How can a small protein grip a surface that offers little nonpolar bulk and a good deal of charge? This site on YhbS, a predicted N-acetyltransferase from Litoreibacter, is a helical stretch of proline and alanines set among acidic, basic and amide side chains, all of which are comfortable in water.

Target sequence: MSAVFKAAPDYDPSALLTLIRLAFEEQKGRIDPPSSMNKLRPPDIAAHLAQEMVFVVEQEGAPVACLFGTRKPGALYVSKLSVRPDHRGGGLARALLNAAEGEARVQGLQHLELISRRELTDNHALFRHLGFEKFAEGSHPGYDTVTEFHFRKML

Starting binder, 85 residues: DDEEDEEIVREILEEFEPDDEDDEDLYKRLYNVAVYLVLKRQPRISAEVLRRAKAEFLRRVRRVPPEDLEGRARLALRTIREAAR

A model of the two together, with the target as the first chain:
Amino acid sequence: MSAVFKAAPDYDPSALLTLIRLAFEEQKGRIDPPSSMNKLRPPDIAAHLAQEMVFVVEQEGAPVACLFGTRKPGALYVSKLSVRPDHRGGGLARALLNAAEGEARVQGLQHLELISRRELTDNHALFRHLGFEKFAEGSHPGYDTVTEFHFRKML
Amino acid sequence: DDEEDEEIVREILEEFEPDDEDDEDLYKRLYNVAVYLVLKRQPRISAEVLRRAKAEFLRRVRRVPPEDLEGRARLALRTIREAAR
Repeated sequence: MSAVFKAAPDYDPSALLTLIRLAFEEQKGRIDPPSSMNKLRPPDIAAHLAQEMVFVVEQEGAPVACLFGTRKPGALYVSKLSVRPDHRGGGLARALLNAAEGEARVQGLQHLELISRRELTDNHALFRHLGFEKFAEGSHPGYDTVTEFHFRKML
Repeated sequence: DDEEDEEIVREILEEFEPDDEDDEDLYKRLYNVAVYLVLKRQPRISAEVLRRAKAEFLRRVRRVPPEDLEGRARLALRTIREAAR
């Protein structure tokens, strides 16, 4: 298993899509509204790789975990945290988030940010353990109730 | 050249799947397809150029009707070309 690395702009977008879809299956039926991750296409990932950041862990030449990063004013926004189901519990999510933190510090950014669905309480516990704090809430179109929590980690 | 640009526009329209209901998601995905196809031909275009092009596309795309997918594809390609100069 590799150390966490930042993917080159020409990294295989289809391999990342396969990983994301596999990892995403765990959330199926646990969140409302359902995720729009089924709309993600290889060109979307390719464009992200060319313009922003993807942190990756590989095993046997294939991605087993990833985290997307988007630079915002003063912050690194992280999303699409994905770990293959058979690789969970080994600290890969922590390693990816630590790598993103390291990159944000190198770039002089003030904090990390992420959004997590309200229902994913195990993920919230992980983020709090890593020093993230909830700072806002949001709702999807058509919902009058909170559907997602906004977390940040001050650097 | 003009012939390469026409080919790219055609490929954007063939690759793009306009199945989103939200117009904002639709034109952002169209831009991603344009980036993908241009990078196949010009893999050394920098991230900064592509981010500048995206900002210009997003500013101008609302002046092109959503049903004019070809016009939006041409705008996406034009903004990338302009930013790369």

All structures and outcomes described here come from computation, and none has been measured in an experiment.

At the start, the binder's second helix lies against target Lys39, Pro43, Asp44, Ala46 and Ala47, while its third helix meets target Ala50 and Gln51. Each round makes substitutions in the template, the best binder so far, and is judged against it.

Round 1. What happens on changing tyrosine 31 to phenylalanine and leucine 50 to aspartate?

Result: The variant is predicted to bind much more weakly. Binder Tyr31 only grazes target Gln51, whereas binder Leu50 rests against target Ala50 and Gln51. The variant has no reliable docked position. A charge on this nonpolar contact is a plausible cause, though the substitutions are not tested separately.

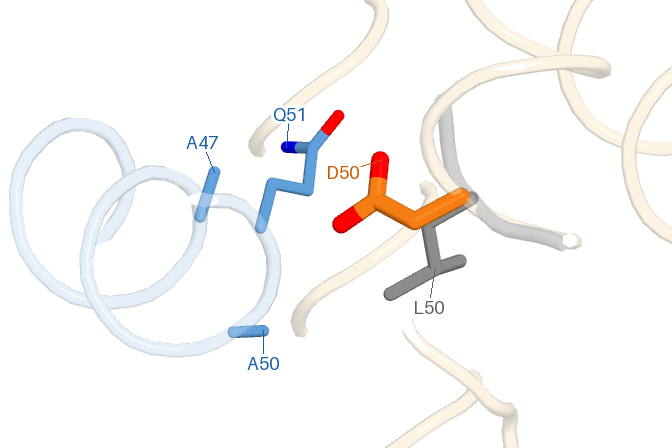
Leucine 50 to aspartate, overlaid on the template's pose near target Ala47, Ala50 and Gln51, with the old side chain gray, the new one orange and target residues blue. Throughout, dashed lines are the polar contacts of just the one model drawn; the discussion ignores those that don't recur across predictions.

Round 2. How does the binder respond to changing arginine 29 to lysine and threonine 79 to valine?

Result: It is predicted to bind more tightly, and both substitutions enter the template. Like the arginine, binder Lys29 hydrogen-bonds to the backbone of target Lys39 and forms a salt bridge with target Asp44. It gives up packing against Lys39 but no longer sits close to the positive target Arg41, which may relieve repulsion. Binder position 79, in the fourth helix, has no lasting target contact either way, yet could contribute through the fold.

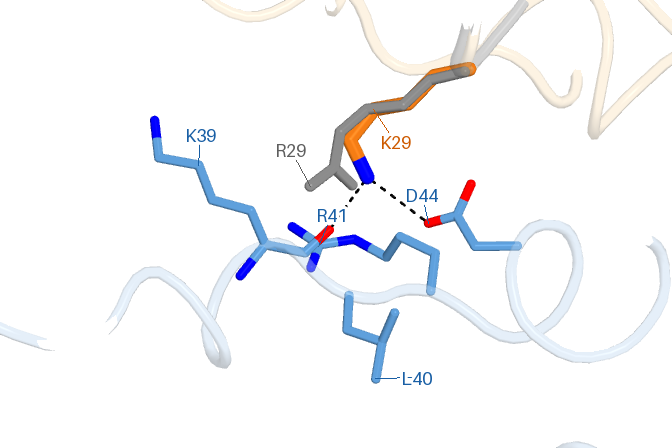
Arginine 29 to lysine, with target Lys39, Leu40, Arg41 and Asp44.

Round 3. What follows from changing lysine 29 to proline and arginine 51 to glutamate?

Result: Much weaker binding is predicted, and the model cannot place the binder with confidence. Proline cannot supply binder Lys29's hydrogen bond or salt bridge, and it tends to disrupt helices. Binder Arg51 hydrogen-bonds to the backbone of target Gln51, near target Arg71 and Glu52. Glutamate might suit the former neighbor but repel the latter.

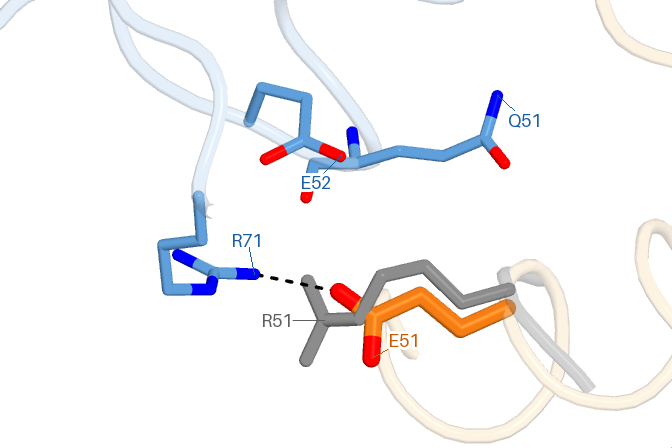
Arginine 51 to glutamate, with target Gln51, Glu52 and Arg71.

Round 4. What is the effect of changing tyrosine 36 to glutamine and leucine 50 to glutamate?

Result: This pair is predicted to bind far more weakly. Binder Tyr36 covers target Pro43 and Ala46, and binder Leu50 covers target Ala50. Both nonpolar contacts are offered polar replacements, which may explain why no dependable complex emerges.

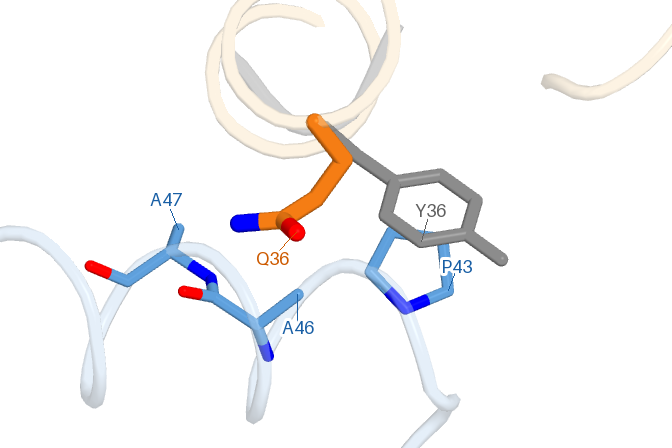
Tyrosine 36 to glutamine, overlaid on the template's pose near target Pro43, Ala46 and Ala47.

Round 5. What comes of changing lysine 29 to arginine and valine 38 to leucine?

Result: The variant is predicted to bind more weakly. The restored binder Arg29 only brushes target Lys39 and Asp44, losing the lysine's hydrogen bond and salt bridge. Arginine makes both in the starting design, so its surroundings may matter, including binder Leu38, although neither residue at 38 steadily contacts the target.

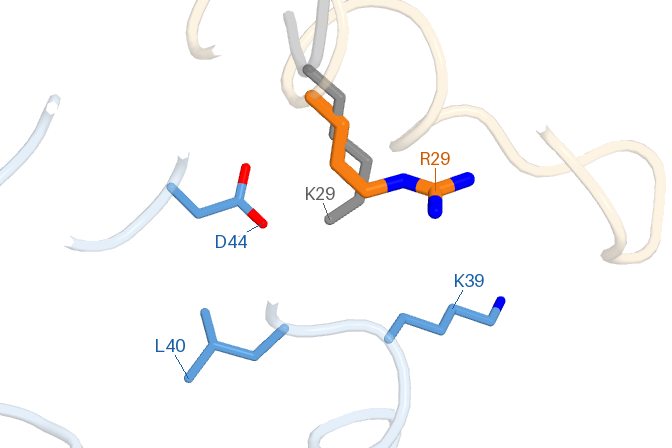
Lysine 29 to arginine, with target Lys39, Leu40 and Asp44.

Round 6. What about glutamate 21 to aspartate with tyrosine 36 to arginine?

Result: Binding is predicted to be much weaker, with no trustworthy placement. From a loop, binder Glu21 lies along target Lys39 and pairs with its charge, which the shorter aspartate may struggle to reach. Binder Arg36 would meanwhile bring a charge to nonpolar target Pro43 and Ala46.

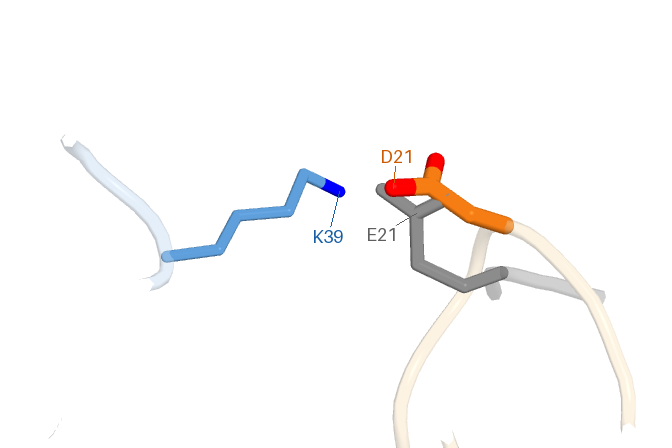
Glutamate 21 to aspartate, overlaid on the template's pose near target Lys39.

Round 7. How does tyrosine 36 to arginine fare alongside arginine 51 to methionine?

Result: The prediction is for much weaker binding, and the docking is uncertain. Methionine's side chain cannot donate a hydrogen bond to the backbone of target Gln51. Binder Arg36 now appears in two unfavorable pairs, suggesting, without proving, that charge is unwelcome over target Pro43 and Ala46.

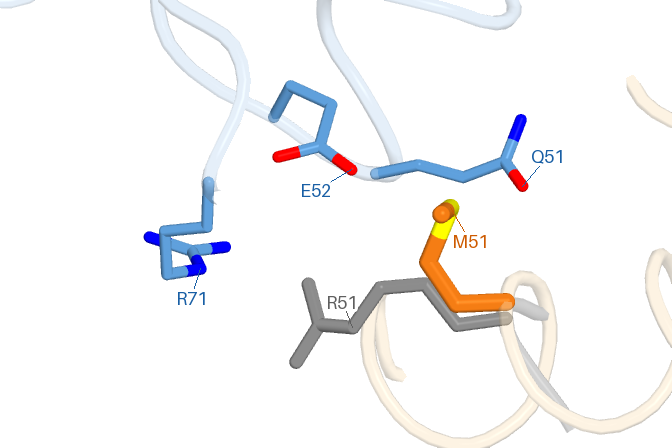
Arginine 51 to methionine, overlaid on the template's pose near target Gln51, Glu52 and Arg71.

Round 8. What happens with tyrosine 31 to threonine and valine 64 to asparagine?

Result: This variant is predicted to bind far more weakly and finds no convincing position. The contacts do not explain it, since binder Tyr31 scarcely reaches target Gln51 and binder Val64, in a loop, has no steady partner on the target. The binder's own packing may suffer.

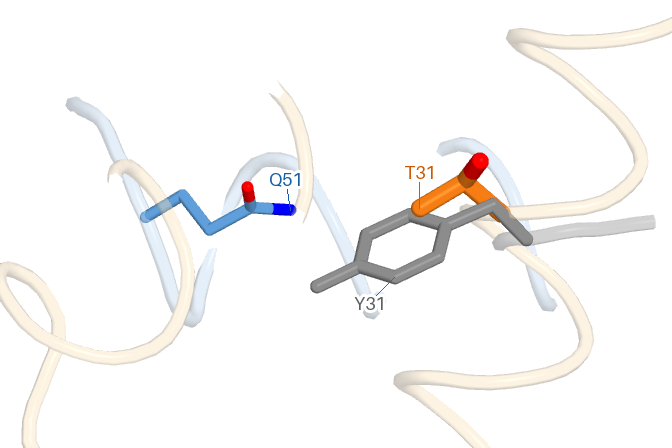
Tyrosine 31 to threonine, with target Gln51.

Round 9. What follows from isoleucine 8 to leucine, glutamate 17 to aspartate and phenylalanine 57 to histidine?

Result: Together they are predicted to make the binder hold much more weakly. Binder Glu17, in a loop, forms a salt bridge with target Arg41 that the shorter Asp17 loses. Binder positions 8 and 57 stay clear of the target before and after, but changes in their helices could disturb the fold, so the lost bridge need not be the cause.

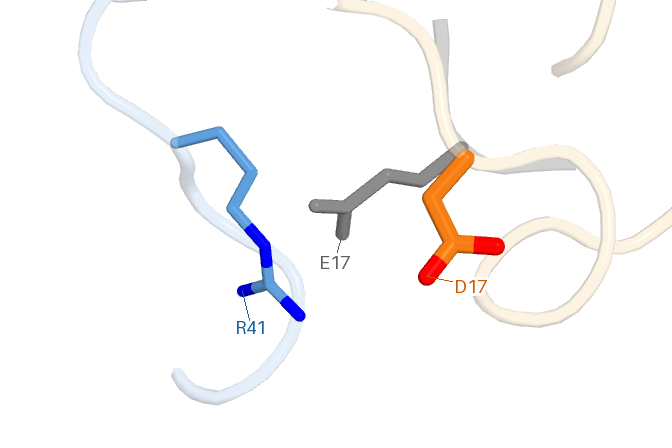
Glutamate 17 to aspartate, with target Arg41.

Round 10. What is the effect of alanine 47 to glutamate, leucine 50 to serine and arginine 51 to tyrosine?

Result: Far weaker binding is expected, with no well-defined complex. All three original binder residues press against target Gln51 from the third helix. Adding a charge, shrinking the leucine and replacing the arginine's hydrogen-bonding tip probably remodels this patch too heavily.

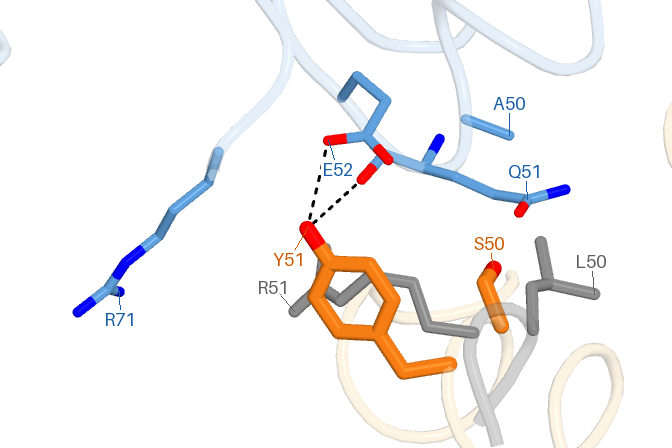
Arginine 51 to tyrosine and leucine 50 to serine, with target Ala50, Gln51, Glu52 and Arg71.

Round 11. What comes of glutamate 17 to glutamine, tyrosine 36 to methionine and leucine 39 to phenylalanine?

Result: The variant is predicted to bind more tightly, and all three substitutions join the template. Binder Leu39, in the second helix, hardly reaches target Ala50, but the larger Phe39 packs against it and against target Pro9 and Asp10 in a neighboring loop. Binder Met36 keeps the nonpolar contact with target Pro43 and Ala46. Binder Gln17 loses the salt bridge to target Arg41, so that bridge appears dispensable here. The ring's wider reach is a likely source of the gain, though it is not isolated.

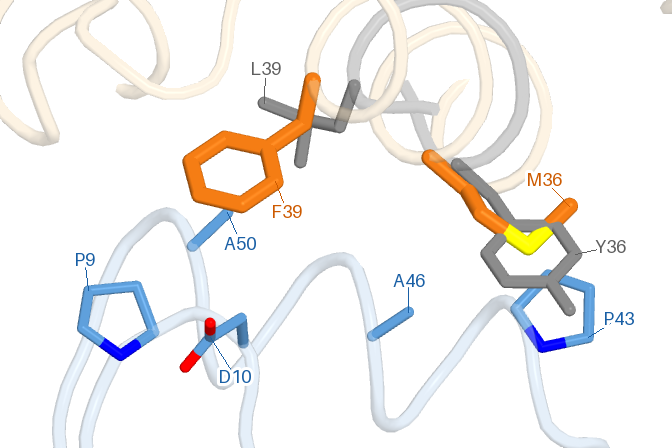
Tyrosine 36 to methionine and leucine 39 to phenylalanine, with target Pro9, Asp10, Pro43, Ala46 and Ala50.

Round 12. What about methionine 36 to leucine, phenylalanine 39 to glutamate and alanine 47 to leucine?

Result: Binding is predicted to be much weaker, and the binder's placement becomes unreliable. Binder Glu39 would replace the ring with a negative charge near target Asp10. Binder Leu47 may crowd target Gln51, and branched Leu36 may fit target Pro43 and Ala46 less well than flexible methionine.

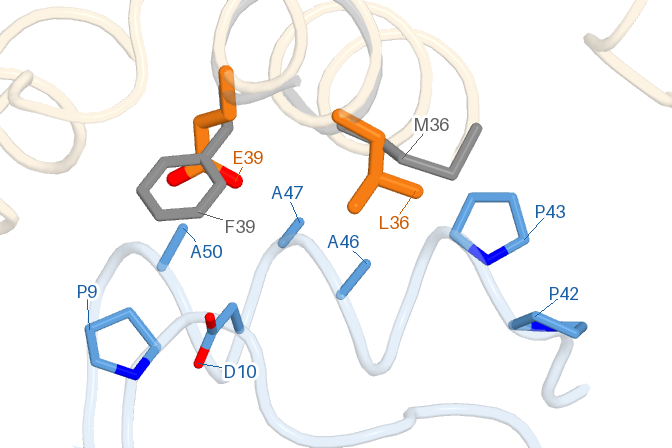
Phenylalanine 39 to glutamate and methionine 36 to leucine, overlaid on the template's pose near target Pro9, Asp10, Pro43, Ala46 and Ala50.

Round 13. How does the binder respond to methionine 36 to phenylalanine and arginine 51 to glutamine?

Result: It is predicted to bind much more weakly. Binder Phe36 still lies on target Pro43 and Ala46, and binder Gln51 keeps the hydrogen bond to the backbone of target Gln51 while removing the like charge near target Arg71. These contacts do not account for the decline.

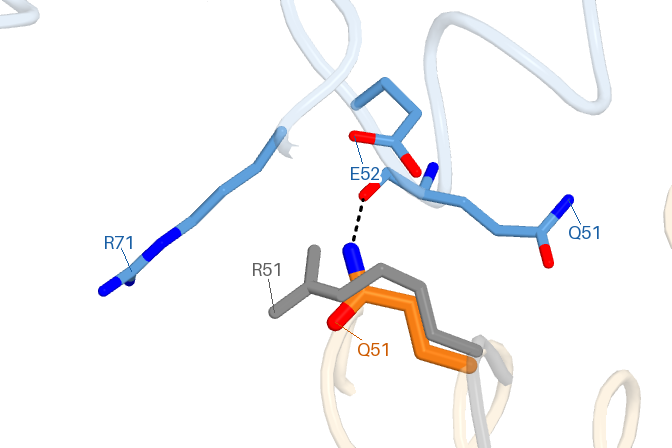
Arginine 51 to glutamine, with target Gln51, Glu52 and Arg71.

Round 14. What happens on changing valine 33 to methionine and leucine 50 to lysine?

Result: The model predicts far weaker binding and settles on no clear arrangement. Compact binder Val33 sits against target Pro43, where methionine may be too long. Binder Lys50 would put a charge by target Ala50, echoing the acidic replacements at that position.

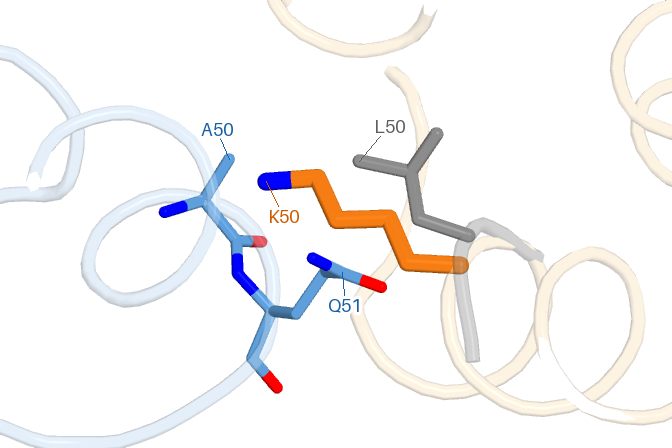
Leucine 50 to lysine, overlaid on the template's pose near target Ala50 and Gln51.

Round 15. What follows from aspartate 19 to tyrosine and asparagine 32 to lysine?

Result: This pair is predicted to bind much more weakly, without a credible docked position. Tyrosine cannot reproduce the salt bridge from binder Asp19, in a loop, to target Arg41. Binder Asn32 hydrogen-bonds to target Asp44 and nestles against it and target Ala47. Lysine complements the aspartate's charge but may be too long for that space.

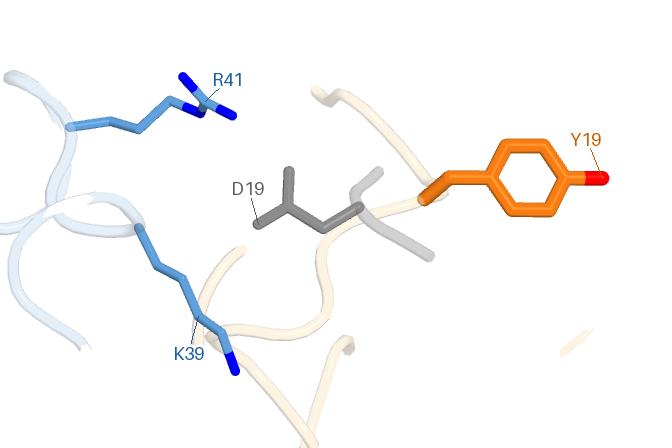
Aspartate 19 to tyrosine, overlaid on the template's pose near target Lys39 and Arg41.

Round 16. What is the effect of glutamate 21 to leucine, aspartate 25 to asparagine and arginine 51 to valine?

Result: Much weaker binding is expected, and the complex is poorly defined. Binder Leu21 cannot form the salt bridge to target Lys39, and the Val51 side chain cannot hydrogen-bond to the backbone of target Gln51. Either loss could matter. Binder Asp25 has no regular target contact to lose.

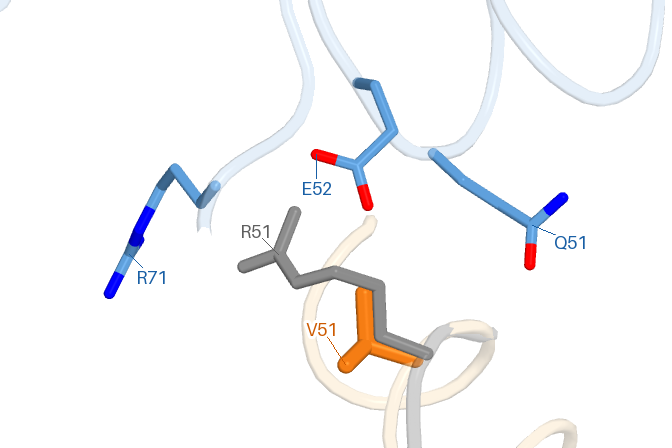
Arginine 51 to valine, overlaid on the template's pose near target Gln51, Glu52 and Arg71.

Round 17. What comes of aspartate 25 to tyrosine, alanine 47 to tyrosine and arginine 51 to tyrosine?

Result: The variant is predicted to bind far more weakly, with its position in doubt. Binder position 25 lies outside the template's contacts, but rings at 47 and 51 may crowd target Gln51, where a methyl group and a flexible arginine fit.

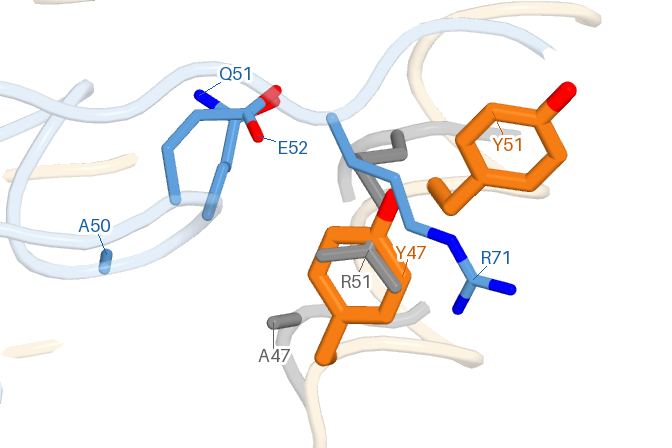
Alanine 47 to tyrosine and arginine 51 to tyrosine, with target Ala50, Gln51, Glu52 and Arg71.

Round 18. How does arginine 51 to glutamine fare alongside lysine 54 to isoleucine?

Result: Binding is predicted to be much weaker. Binder Gln51 retains the hydrogen bond to the backbone of target Gln51 and adds one to target Glu52, while binder position 54 only skims target Gln51 before and after. The contacts leave the drop unexplained. Both substitutions remove positive charge near Glu52, which might matter.

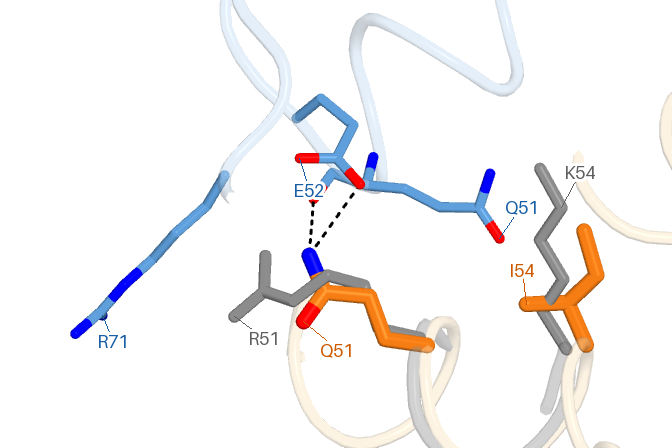
Arginine 51 to glutamine and lysine 54 to isoleucine, with target Gln51, Glu52 and Arg71.

The best design overall is the template from round 11, carrying Gln17, Lys29, Met36, Phe39 and Val79. It is predicted to bind much more tightly than the starting binder, with a confidently modelled interface.

Final binder: DDEEDEEIVREILEEFQPDDEDDEDLYKKLYNVAVMLVFKRQPRISAEVLRRAKAEFLRRVRRVPPEDLEGRARLALRVIREAAR

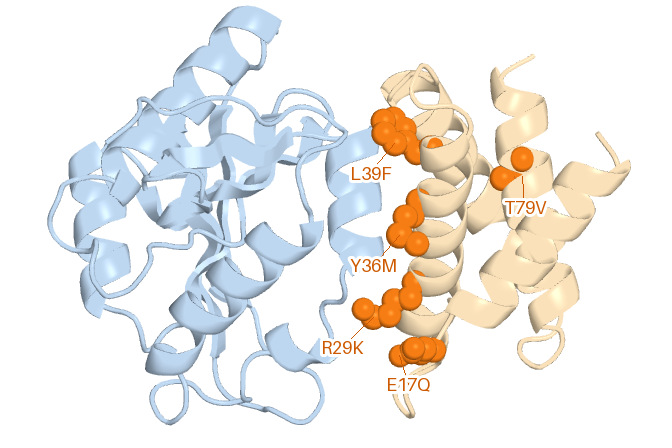
The whole final complex, with the target pale blue, the binder pale orange and side chains that differ from the start as orange spheres.

What does this target want from a binder? Because substitutions always come in groups, each preference is an inference. The predictions favor a nonpolar face on the binder's second helix: Val33 on target Pro43, Val35 on target Ala47, flexible Met36 on target Pro43 and Ala46, and aromatic Phe39 spanning target Pro9, Asp10 and Ala50. Beside it, they favor binder Lys29 and Asn32 engaging target Asp44, with acidic binder Asp19 and Glu21 pairing with target Arg41 and Lys39.

On the binder's third helix, they favor small Ala47, nonpolar Leu50 and hydrogen-bonding Arg51 around target Gln51. Every variant replacing that arginine is predicted to bind much more weakly, despite its nearness to target Arg71. The predictions argue against charge at binder positions 36, 39 and 50, bulk at 47, proline at 29, and treating residues away from the interface as free to change.